# Shaping a nanobody against a HigA2-like domain

A tyrosine in a loop, flanked by helices, marks this site on a HigA2-like helix-turn-helix domain-containing protein from Commensalibacter intestini. The binder is a nanobody, numbered sequentially rather than by an antibody scheme. Every structure and binding outcome here comes from computation, not measurement.

Target: MRWECNENVSMITSLDIKKNTQGMLNELLQFYKQQGYIQREAQCLISKAVGISKHALSSLCVGKSKKIDAHVYLNIHQYHQEVMGNT

Starting nanobody: QVQLVESGGGLVQAGGSLKVSCAASGRTFSTAFLAWFRQAPGKEREFVSGIDWDDSTYYADSVKGRFTISRDNTKNTVSLQMDSLKPEDTAVYYCAANLGLREGYRRPESYKYWGQGTQVTVSS

Predicted structure:
Amino acid sequence: MRWECNENVSMITSLDIKKNTQGMLNELLQFYKQQGYIQREAQCLISKAVGISKHALSSLCVGKSKKIDAHVYLNIHQYHQEVMGNT
Amino acid sequence: QVQLVESGGGLVQAGGSLKVSCAASGRTFSTAFLAWFRQAPGKEREFVSGIDWDDSTYYADSVKGRFTISRDNTKNTVSLQMDSLKPEDTAVYYCAANLGLREGYRRPESYKYWGQGTQVTVSS
Repeated sequence: MRWECNENVSMITSLDIKKNTQGMLNELLQFYKQQGYIQREAQCLISKAVGISKHALSSLCVGKSKKIDAHVYLNIHQYHQEVMGNT
Repeated sequence: QVQLVESGGGLVQAGGSLKVSCAASGRTFSTAFLAWFRQAPGKEREFVSGIDWDDSTYYADSVKGRFTISRDNTKNTVSLQMDSLKPEDTAVYYCAANLGLREGYRRPESYKYWGQGTQVTVSS
């Protein structure tokens, strides 16, 4: 029988969320650095905006976080759209 | 999306004081660069004051020492206390915001979000 069960779909979705989160946060860091903020300032600003610690931000940026709460993902996604969107 | 709504404008005599406030909607208020601009009839919109996410404050030379910008992150408001008002301060005052704006904060073109404005009139 097929082993493409809910667990496999869940893992694929979880990996996509991690990759998307990492990408969005790194794009935000580059955006603020281009606006004249140094790395530390950009990290502080982004972590405050999405409601996570600087440590959590750093871990998410390098893909080392174990789990990403839906609330955290949603905040990051919405913030990324606001900053990187055309209006 | 960010919406900005100004209030507190009115008529005041020269030498008087007035406080204008801007209520912001949206979850990005506490990390935005917030500013006040003003526009008198027949003139271009000019920078008055700004405040960054870390509470660093900026002022146009013409208002330094008379105007004070502040922000309240619990109420999502930015305020401009205007003291020692002069007739040349008469203008529509606009609240403006952008997400990250360390350079170019004096230029209106740098701001993505704007309020509708509030009239401040200073009589002789």

Each variant is compared with the reference, the best design so far. Substitutions are always in the nanobody.

## Around the target's loop

Problem: Do leucine 99 to tyrosine and glutamate 103 to leucine compromise predicted binding? In CDR3, Leu99 packs against target Glu82 and Val83, while Glu103 grazes target Gln35.

Solution: Yes, they compromise it. No reliable pose emerges, so contacts cannot show which substitution is responsible.

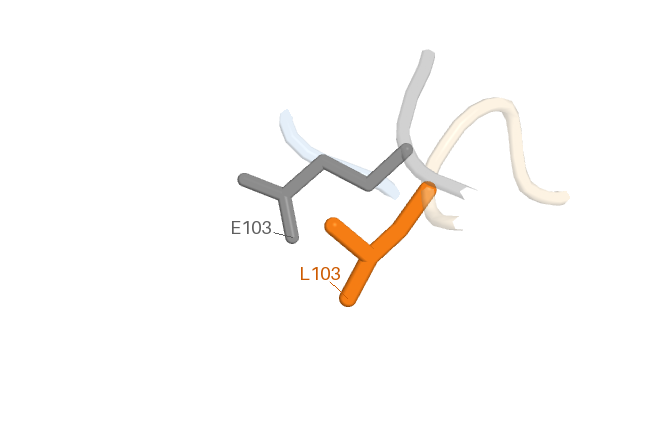
Glutamate 103 to leucine, overlaid on the earlier pose, with the old side chain gray and the new orange; target residues, blue elsewhere, are too distant to draw. Throughout, dashed lines are the polar contacts of just the one model drawn; only those that persist from model to model count as bonds in the text.

Problem: Evaluate the effect of threonine 31 to isoleucine and aspartate 52 to methionine on predicted affinity. Thr31 (CDR1) rests on target Leu45, Lys48 and Ala49; Asp52 (CDR2) hydrogen-bonds to target Tyr37.

Solution: Predicted affinity decreases, and the complex is uncertain. Methionine cannot reproduce the carboxylate's hydrogen bond, a plausible cost, though isoleucine's bulk may also matter.

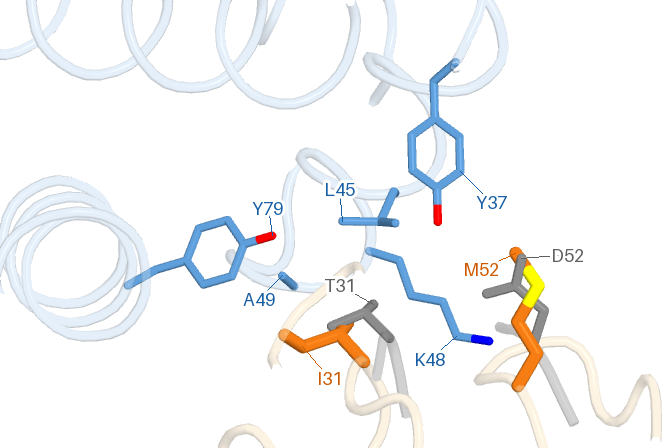
Threonine 31 to isoleucine and aspartate 52 to methionine, with target Tyr37, Leu45, Lys48 and Ala49.

Problem: Can leucine 99 to isoleucine and arginine 102 to phenylalanine be regarded as beneficial? Leu99 meets target Glu82 and Val83; Arg102 lies against target Gly36 and Tyr37 and forms a salt bridge with Glu41.

Solution: No, they are predicted to be detrimental. The binder's placement is unresolved, perhaps because phenylalanine has no charge to offer Glu41.

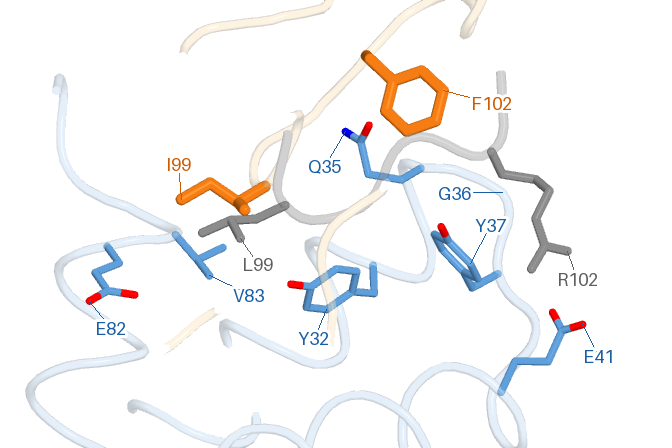
Arginine 102 to phenylalanine and leucine 99 to isoleucine, overlaid on the earlier pose, with target Tyr37, Glu41, Glu82 and Val83.

## The helical surface and the loop's edge

Problem: Assuming a variant with threonine 31 to valine and serine 110 to asparagine were built, would it beat the reference? Thr31 touches target Leu45, Lys48 and Ala49; Ser110 has no stable contact.

Solution: Most likely, yes, by prediction, and it becomes the reference. Val31 keeps the same partners, while Asn110 stays off the target. Swapping a hydroxyl for a methyl probably suits this largely nonpolar patch, though the substitutions are not separated.

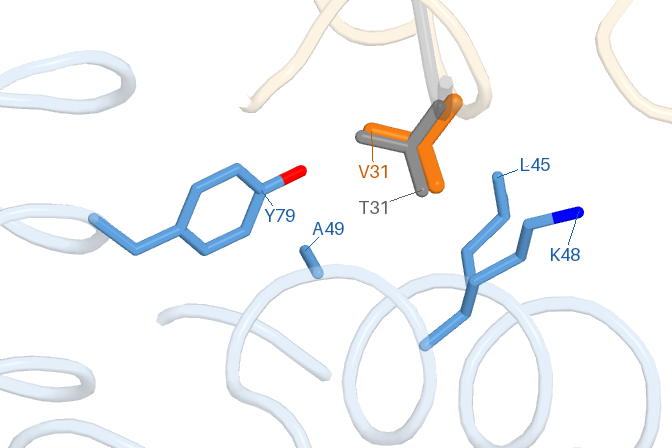
Threonine 31 to valine, with target Leu45, Lys48, Ala49 and Tyr79.

Problem: Do threonine 28 to serine and tryptophan 53 to phenylalanine compromise predicted binding? Thr28 leans on target Tyr79, and Trp53 covers target Glu41, Cys44 and Leu45.

Solution: No, the variant roughly matches the reference, which stays. Ser28 loses its contact, and Phe53 settles against target Tyr37 and Leu45. New bonds, from binder Arg27 to target Glu82 and from binder Leu99's backbone to target Tyr32, may compensate.

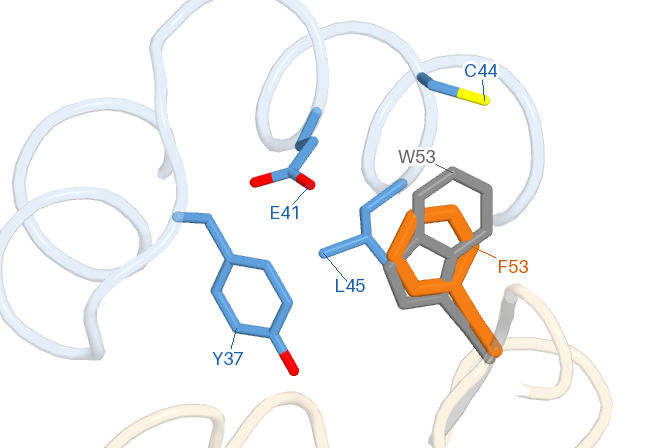
Tryptophan 53 to phenylalanine, with target Tyr37, Glu41, Cys44 and Leu45.

Problem: Evaluate the effect of alanine 32 to leucine and glutamate 103 to leucine. Ala32 has no lasting contact; Glu103 now touches target Gly36 and shares a backbone hydrogen bond with Gln35.

Solution: Predicted affinity increases, making this the reference. Leu103 keeps those contacts and adds packing on Gln35, while Leu32 stays clear of the target. Binder Trp53 also reaches target Lys48, and binder Tyr113 bonds to target Glu82. Leucine's nonpolar surface plausibly helps at 103, which casts suspicion on Tyr99 in the first variant.

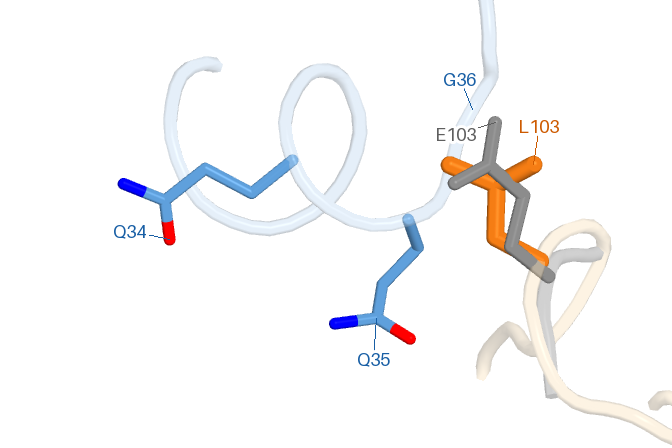
Glutamate 103 to leucine, with target Gln34, Gln35 and Gly36.

## CDR3 and its neighbors

Problem: Can leucine 99 to proline and leucine 101 to valine be regarded as beneficial? Leu99 contacts target Tyr79, Glu82 and Val83; Leu101's backbone hydrogen-bonds to target Tyr37.

Solution: Yes, they are predicted to be beneficial, and both carry forward. Pro99 touches only Val83, and Val101 keeps the backbone bond. Binder Lys112 gains a bond to Val83's backbone, while binder Arg102 and Tyr113 lose theirs to Tyr37 and Glu82. Contacts alone do not explain the gain; proline may stiffen CDR3 in a useful shape.

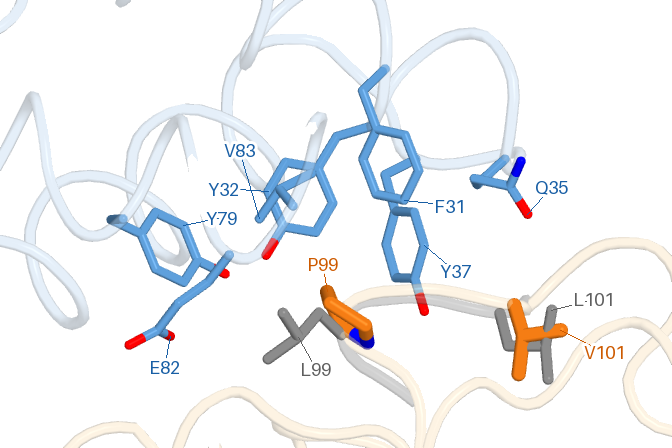
Leucine 99 to proline and leucine 101 to valine, with target Tyr37, Tyr79, Glu82 and Val83.

Problem: Would a variant with asparagine 98 to aspartate and leucine 103 to glycine beat the reference? Asn98 brushes target Phe31; Leu103 covers target Gln35 and Gly36 and bonds to Gln35's backbone.

Solution: Probably not; it is predicted to fall far short. Asp98 makes no stable contact. Gly103 keeps the backbone bond but loses the packing, and binder Arg102 loses its own bond to Gln35. A side chain at 103 may steady this stretch, although the new charge could also hurt.

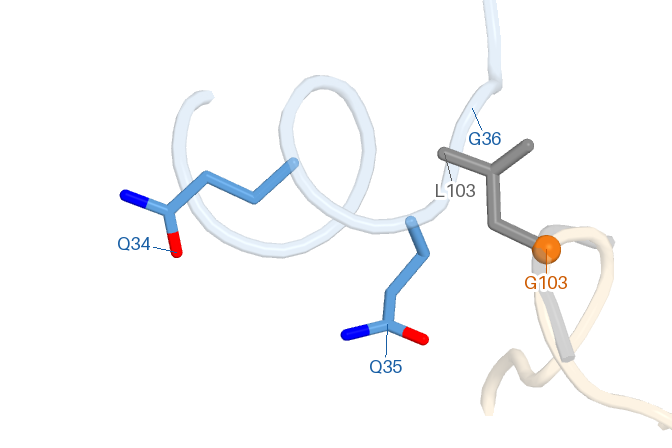
Leucine 103 to glycine, with target Gln34, Gln35 and Gly36.

Problem: Do serine 30 to aspartate and valine 101 to leucine compromise predicted binding? Ser30 has no regular partner; Val101 bonds to target Tyr37 through its backbone.

Solution: No, the two designs are about level, and the reference stands. Asp30 only grazes target Lys48, Leu101 keeps the bond, and binder Arg102 regains its backbone bond to Tyr37. Either side chain seems acceptable at 101, pointing to proline as the likelier source of the earlier gain.

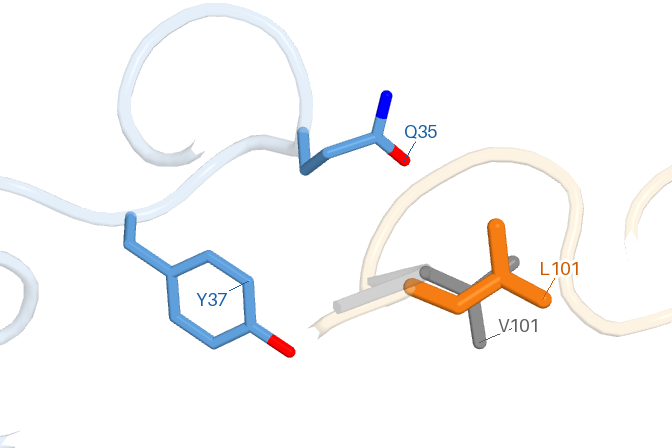
Valine 101 to leucine, with target Gln35 and Tyr37.

Problem: Evaluate the effect of arginine 27 to lysine and glycine 100 to proline. Arg27 hydrogen-bonds to target Gln78 and Ala49's backbone; Gly100 lightly touches target Phe31, Tyr32, Gln35 and Tyr37.

Solution: Predicted affinity decreases. Lys27 merely brushes target Asn75 and Gln78. Pro100 packs on target Tyr32, Tyr37 and Leu45, and binder Arg102 adds bonds to the target's loop, but binder Trp53 leaves Glu41. Lysine probably cannot span partners as arginine's branched tip does, and proline may strain CDR3.

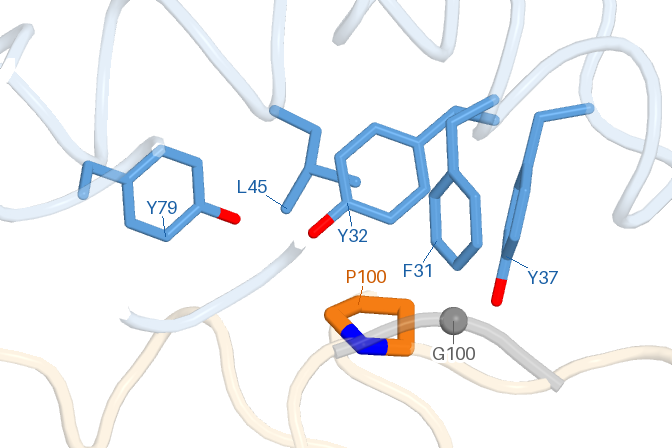
Glycine 100 to proline, with target Phe31, Tyr32, Tyr37 and Leu45.

Problem: Can glycine 100 to phenylalanine and tyrosine 113 to valine be regarded as beneficial? Gly100 sits close to the target's Phe31, Tyr32, Gln35 and Tyr37; Tyr113 skims target Glu82.

Solution: No, they are predicted to be strongly detrimental. No dependable pose is found. A ring may not fit where glycine does, though losing Tyr113 could contribute.

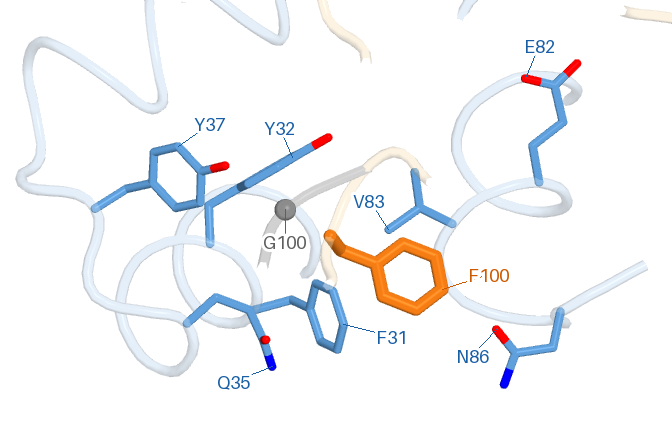
Glycine 100 to phenylalanine, with target Phe31, Tyr32, Gln35 and Tyr37.

Problem: If built, would a variant with phenylalanine 33 to isoleucine and leucine 103 to isoleucine beat the reference? Phe33 grazes target Tyr37; Leu103 lies on target Gln35 and Gly36.

Solution: Probably not; it is predicted to fall short. Ile103 preserves leucine's contacts, but Ile33 loses touch with the target, and binder Arg27 lets go of Gln78. The ring at 33 may help support CDR1.

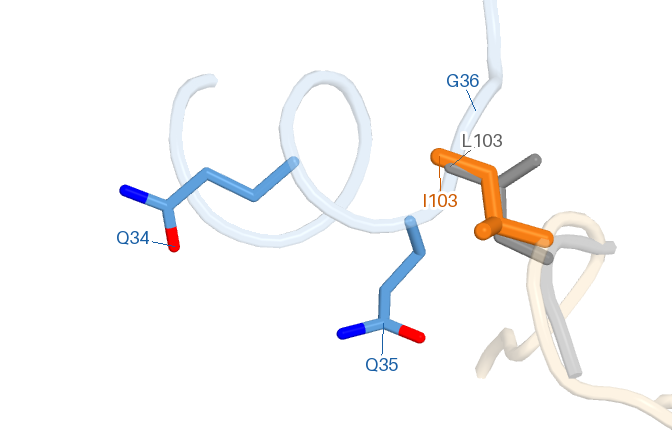
Leucine 103 to isoleucine, with target Gln34, Gln35 and Gly36.

Problem: Do aspartate 52 to tryptophan and glycine 100 to asparagine compromise predicted binding? Asp52 both bonds to and packs against target Tyr37, which Gly100 also borders.

Solution: Yes, severely, and the pose becomes unreliable. Both substitutions add bulk beside Tyr37, and one removes the carboxylate, so either could be responsible.

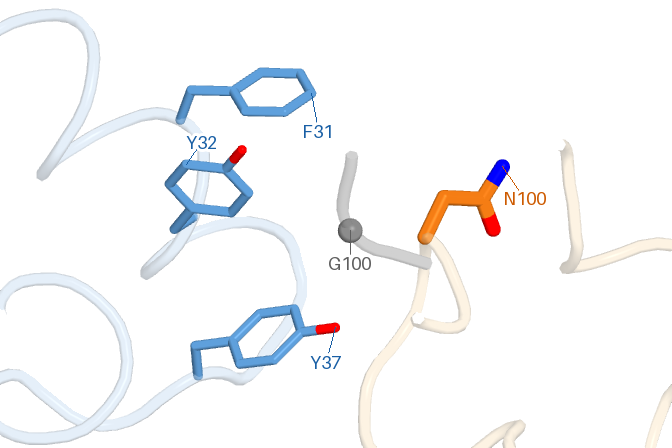
Glycine 100 to asparagine, with target Phe31, Tyr32 and Tyr37.

Problem: Evaluate the effect of aspartate 55 to glycine and asparagine 98 to glycine. Asp55 has no steady partner; Asn98 just reaches target Phe31.

Solution: There is no discernible effect on predicted affinity, so the reference remains. Neither glycine holds a contact. Binder Lys112 and Tyr113 gain contacts with target Val83 and Glu82, while binder Arg102 loses its bond to Gln35. Both side chains appear dispensable.

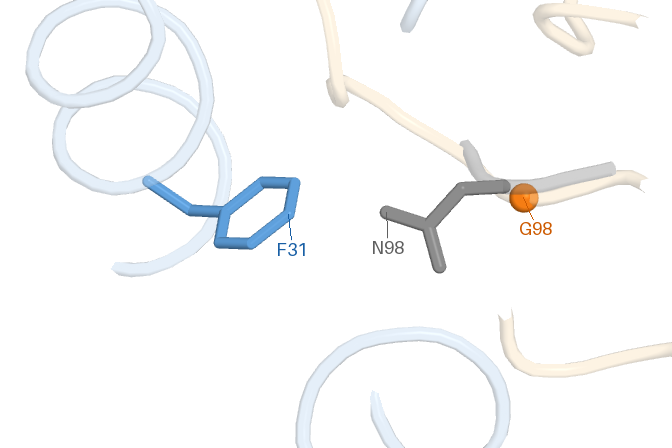
Asparagine 98 to glycine, with target Phe31.

## Across the helices and the loop

Problem: Can valine 31 to threonine and proline 99 to leucine, both restoring starting residues, be regarded as beneficial? Val31 meets target Leu45, Lys48 and Ala49; Pro99 meets target Val83.

Solution: No, they are predicted to be detrimental. Thr31 keeps the same partners, and Leu99 shifts to target Tyr79 and Glu82. Binder Arg27, Arg102 and Lys112 lose their bonds to Gln78, Gln35 and Val83, despite new contacts around Glu82. This supports valine and proline as a pair, without dividing the credit.

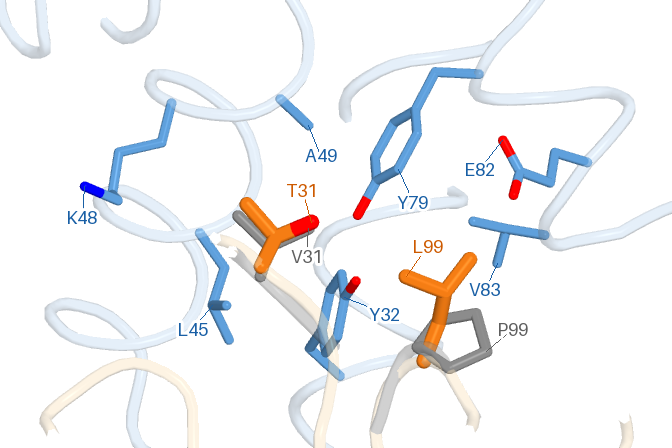
Valine 31 to threonine and proline 99 to leucine, with target Leu45, Lys48, Ala49, Tyr79, Glu82 and Val83.

Problem: Would a variant with aspartate 52 to leucine and arginine 102 to leucine beat the reference? Both residues touch target Tyr37, and Arg102 also pairs with Glu41 and bonds to Gln35's backbone.

Solution: Probably not; it is predicted to fall far short, with no trustworthy pose. Leucines can pack, but cannot replace a side-chain hydrogen bond or salt bridge, which likely explains the drop.

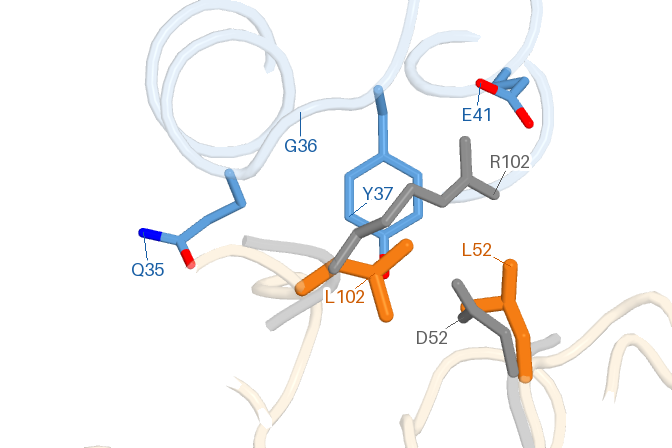
Arginine 102 to leucine and aspartate 52 to leucine, overlaid on the earlier pose, with target Gln35, Tyr37 and Glu41.

Problem: Do threonine 28 to asparagine and phenylalanine 33 to leucine compromise predicted binding? Thr28 rests on target Tyr79; Phe33 brushes target Tyr37.

Solution: Yes, they do. Asn28 moves to target Ala49, and Leu33 still grazes Tyr37. Since Ser28 gives up Tyr79 without evident cost, losing the ring at 33 is the likelier cause, though unproven.

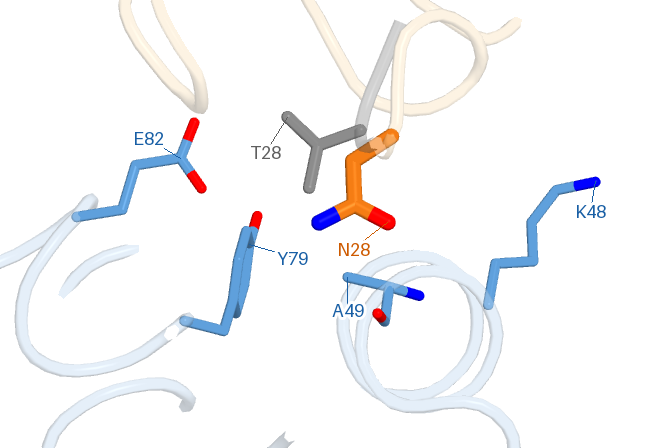
Threonine 28 to asparagine, with target Lys48, Ala49, Tyr79 and Glu82.

Problem: Evaluate the effect of arginine 27 to glycine and proline 99 to glycine. Arg27 links target Ala49 and Gln78; Pro99 sits against target Val83.

Solution: Predicted affinity decreases sharply. The glycines only skim target Glu82 and Tyr32, respectively, and binder Thr28 slips from Tyr79 to Ala49. Lost hydrogen bonds and floppier loops probably both contribute.

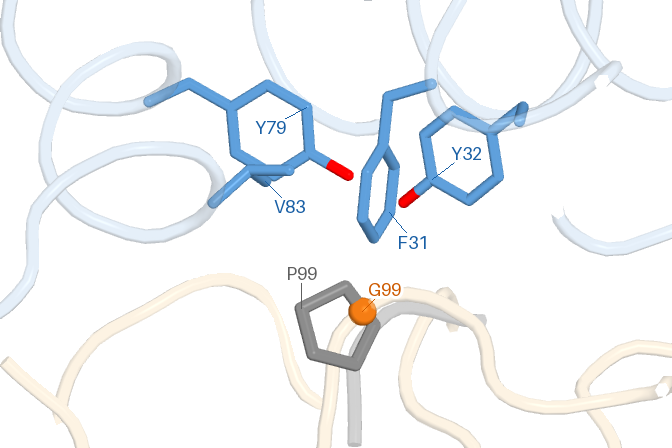
Proline 99 to glycine, with target Phe31, Tyr32, Tyr79 and Val83.

Problem: Can arginine 27 to histidine and arginine 102 to glutamate be regarded as beneficial? Arg27 bonds to target Ala49 and Gln78; Arg102 engages target Gln35, Tyr37 and Glu41.

Solution: No, they are predicted to be highly detrimental, and no convincing complex forms. Histidine has less reach, and glutamate would likely repel Glu41.

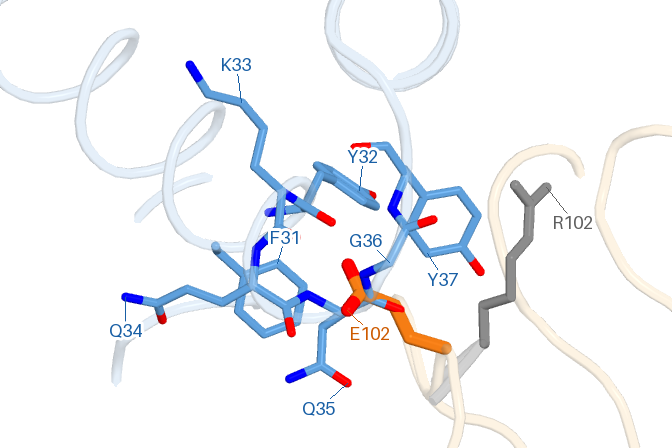
Arginine 102 to glutamate, overlaid on the earlier pose, with target Gln35, Gly36 and Tyr37.

## What the target wants

The best design carries Val31, Leu32, Pro99, Val101, Leu103 and Asn110. It is predicted to bind far better than the start, with a confidently modelled interface.

Final nanobody: QVQLVESGGGLVQAGGSLKVSCAASGRTFSVLFLAWFRQAPGKEREFVSGIDWDDSTYYADSVKGRFTISRDNTKNTVSLQMDSLKPEDTAVYYCAANPGVRLGYRRPENYKYWGQGTQVTVSS

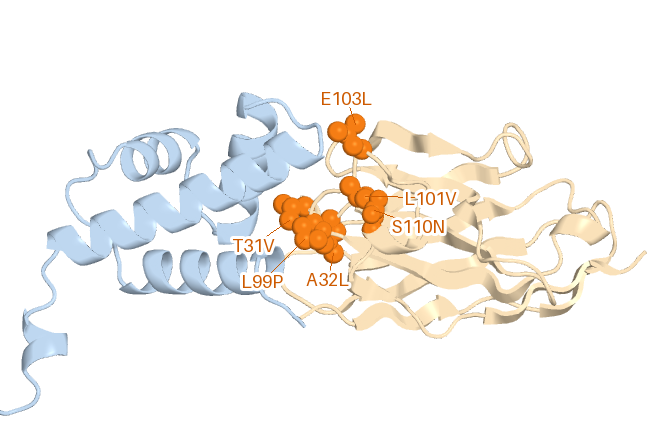
The final complex, with the target pale blue, the binder pale orange and the changed side chains as orange spheres.

Because substitutions come in pairs, preferences at single positions are inferences. Around target Tyr37, the predictions favor binder Asp52 as a hydrogen-bond partner, Arg102 to pair with target Glu41, and Leu103 to cover target Gln35 and Gly36. Binder position 101 works through its backbone and accepts valine or leucine.

On the helices, they favor binder Val31, small and nonpolar, against target Leu45, Lys48 and Ala49, with an aromatic residue at 53 nearby. Binder Arg27 bridges target Ala49 and Gln78, while Pro99 and Lys112 hold the region around target Val83.

The predictions argue against nonpolar replacements at binder positions 52 and 102, a negative charge at 102, shorter side chains at 27, anything larger than glycine at 100, glycine at 99 or 103, and removing the ring at 33.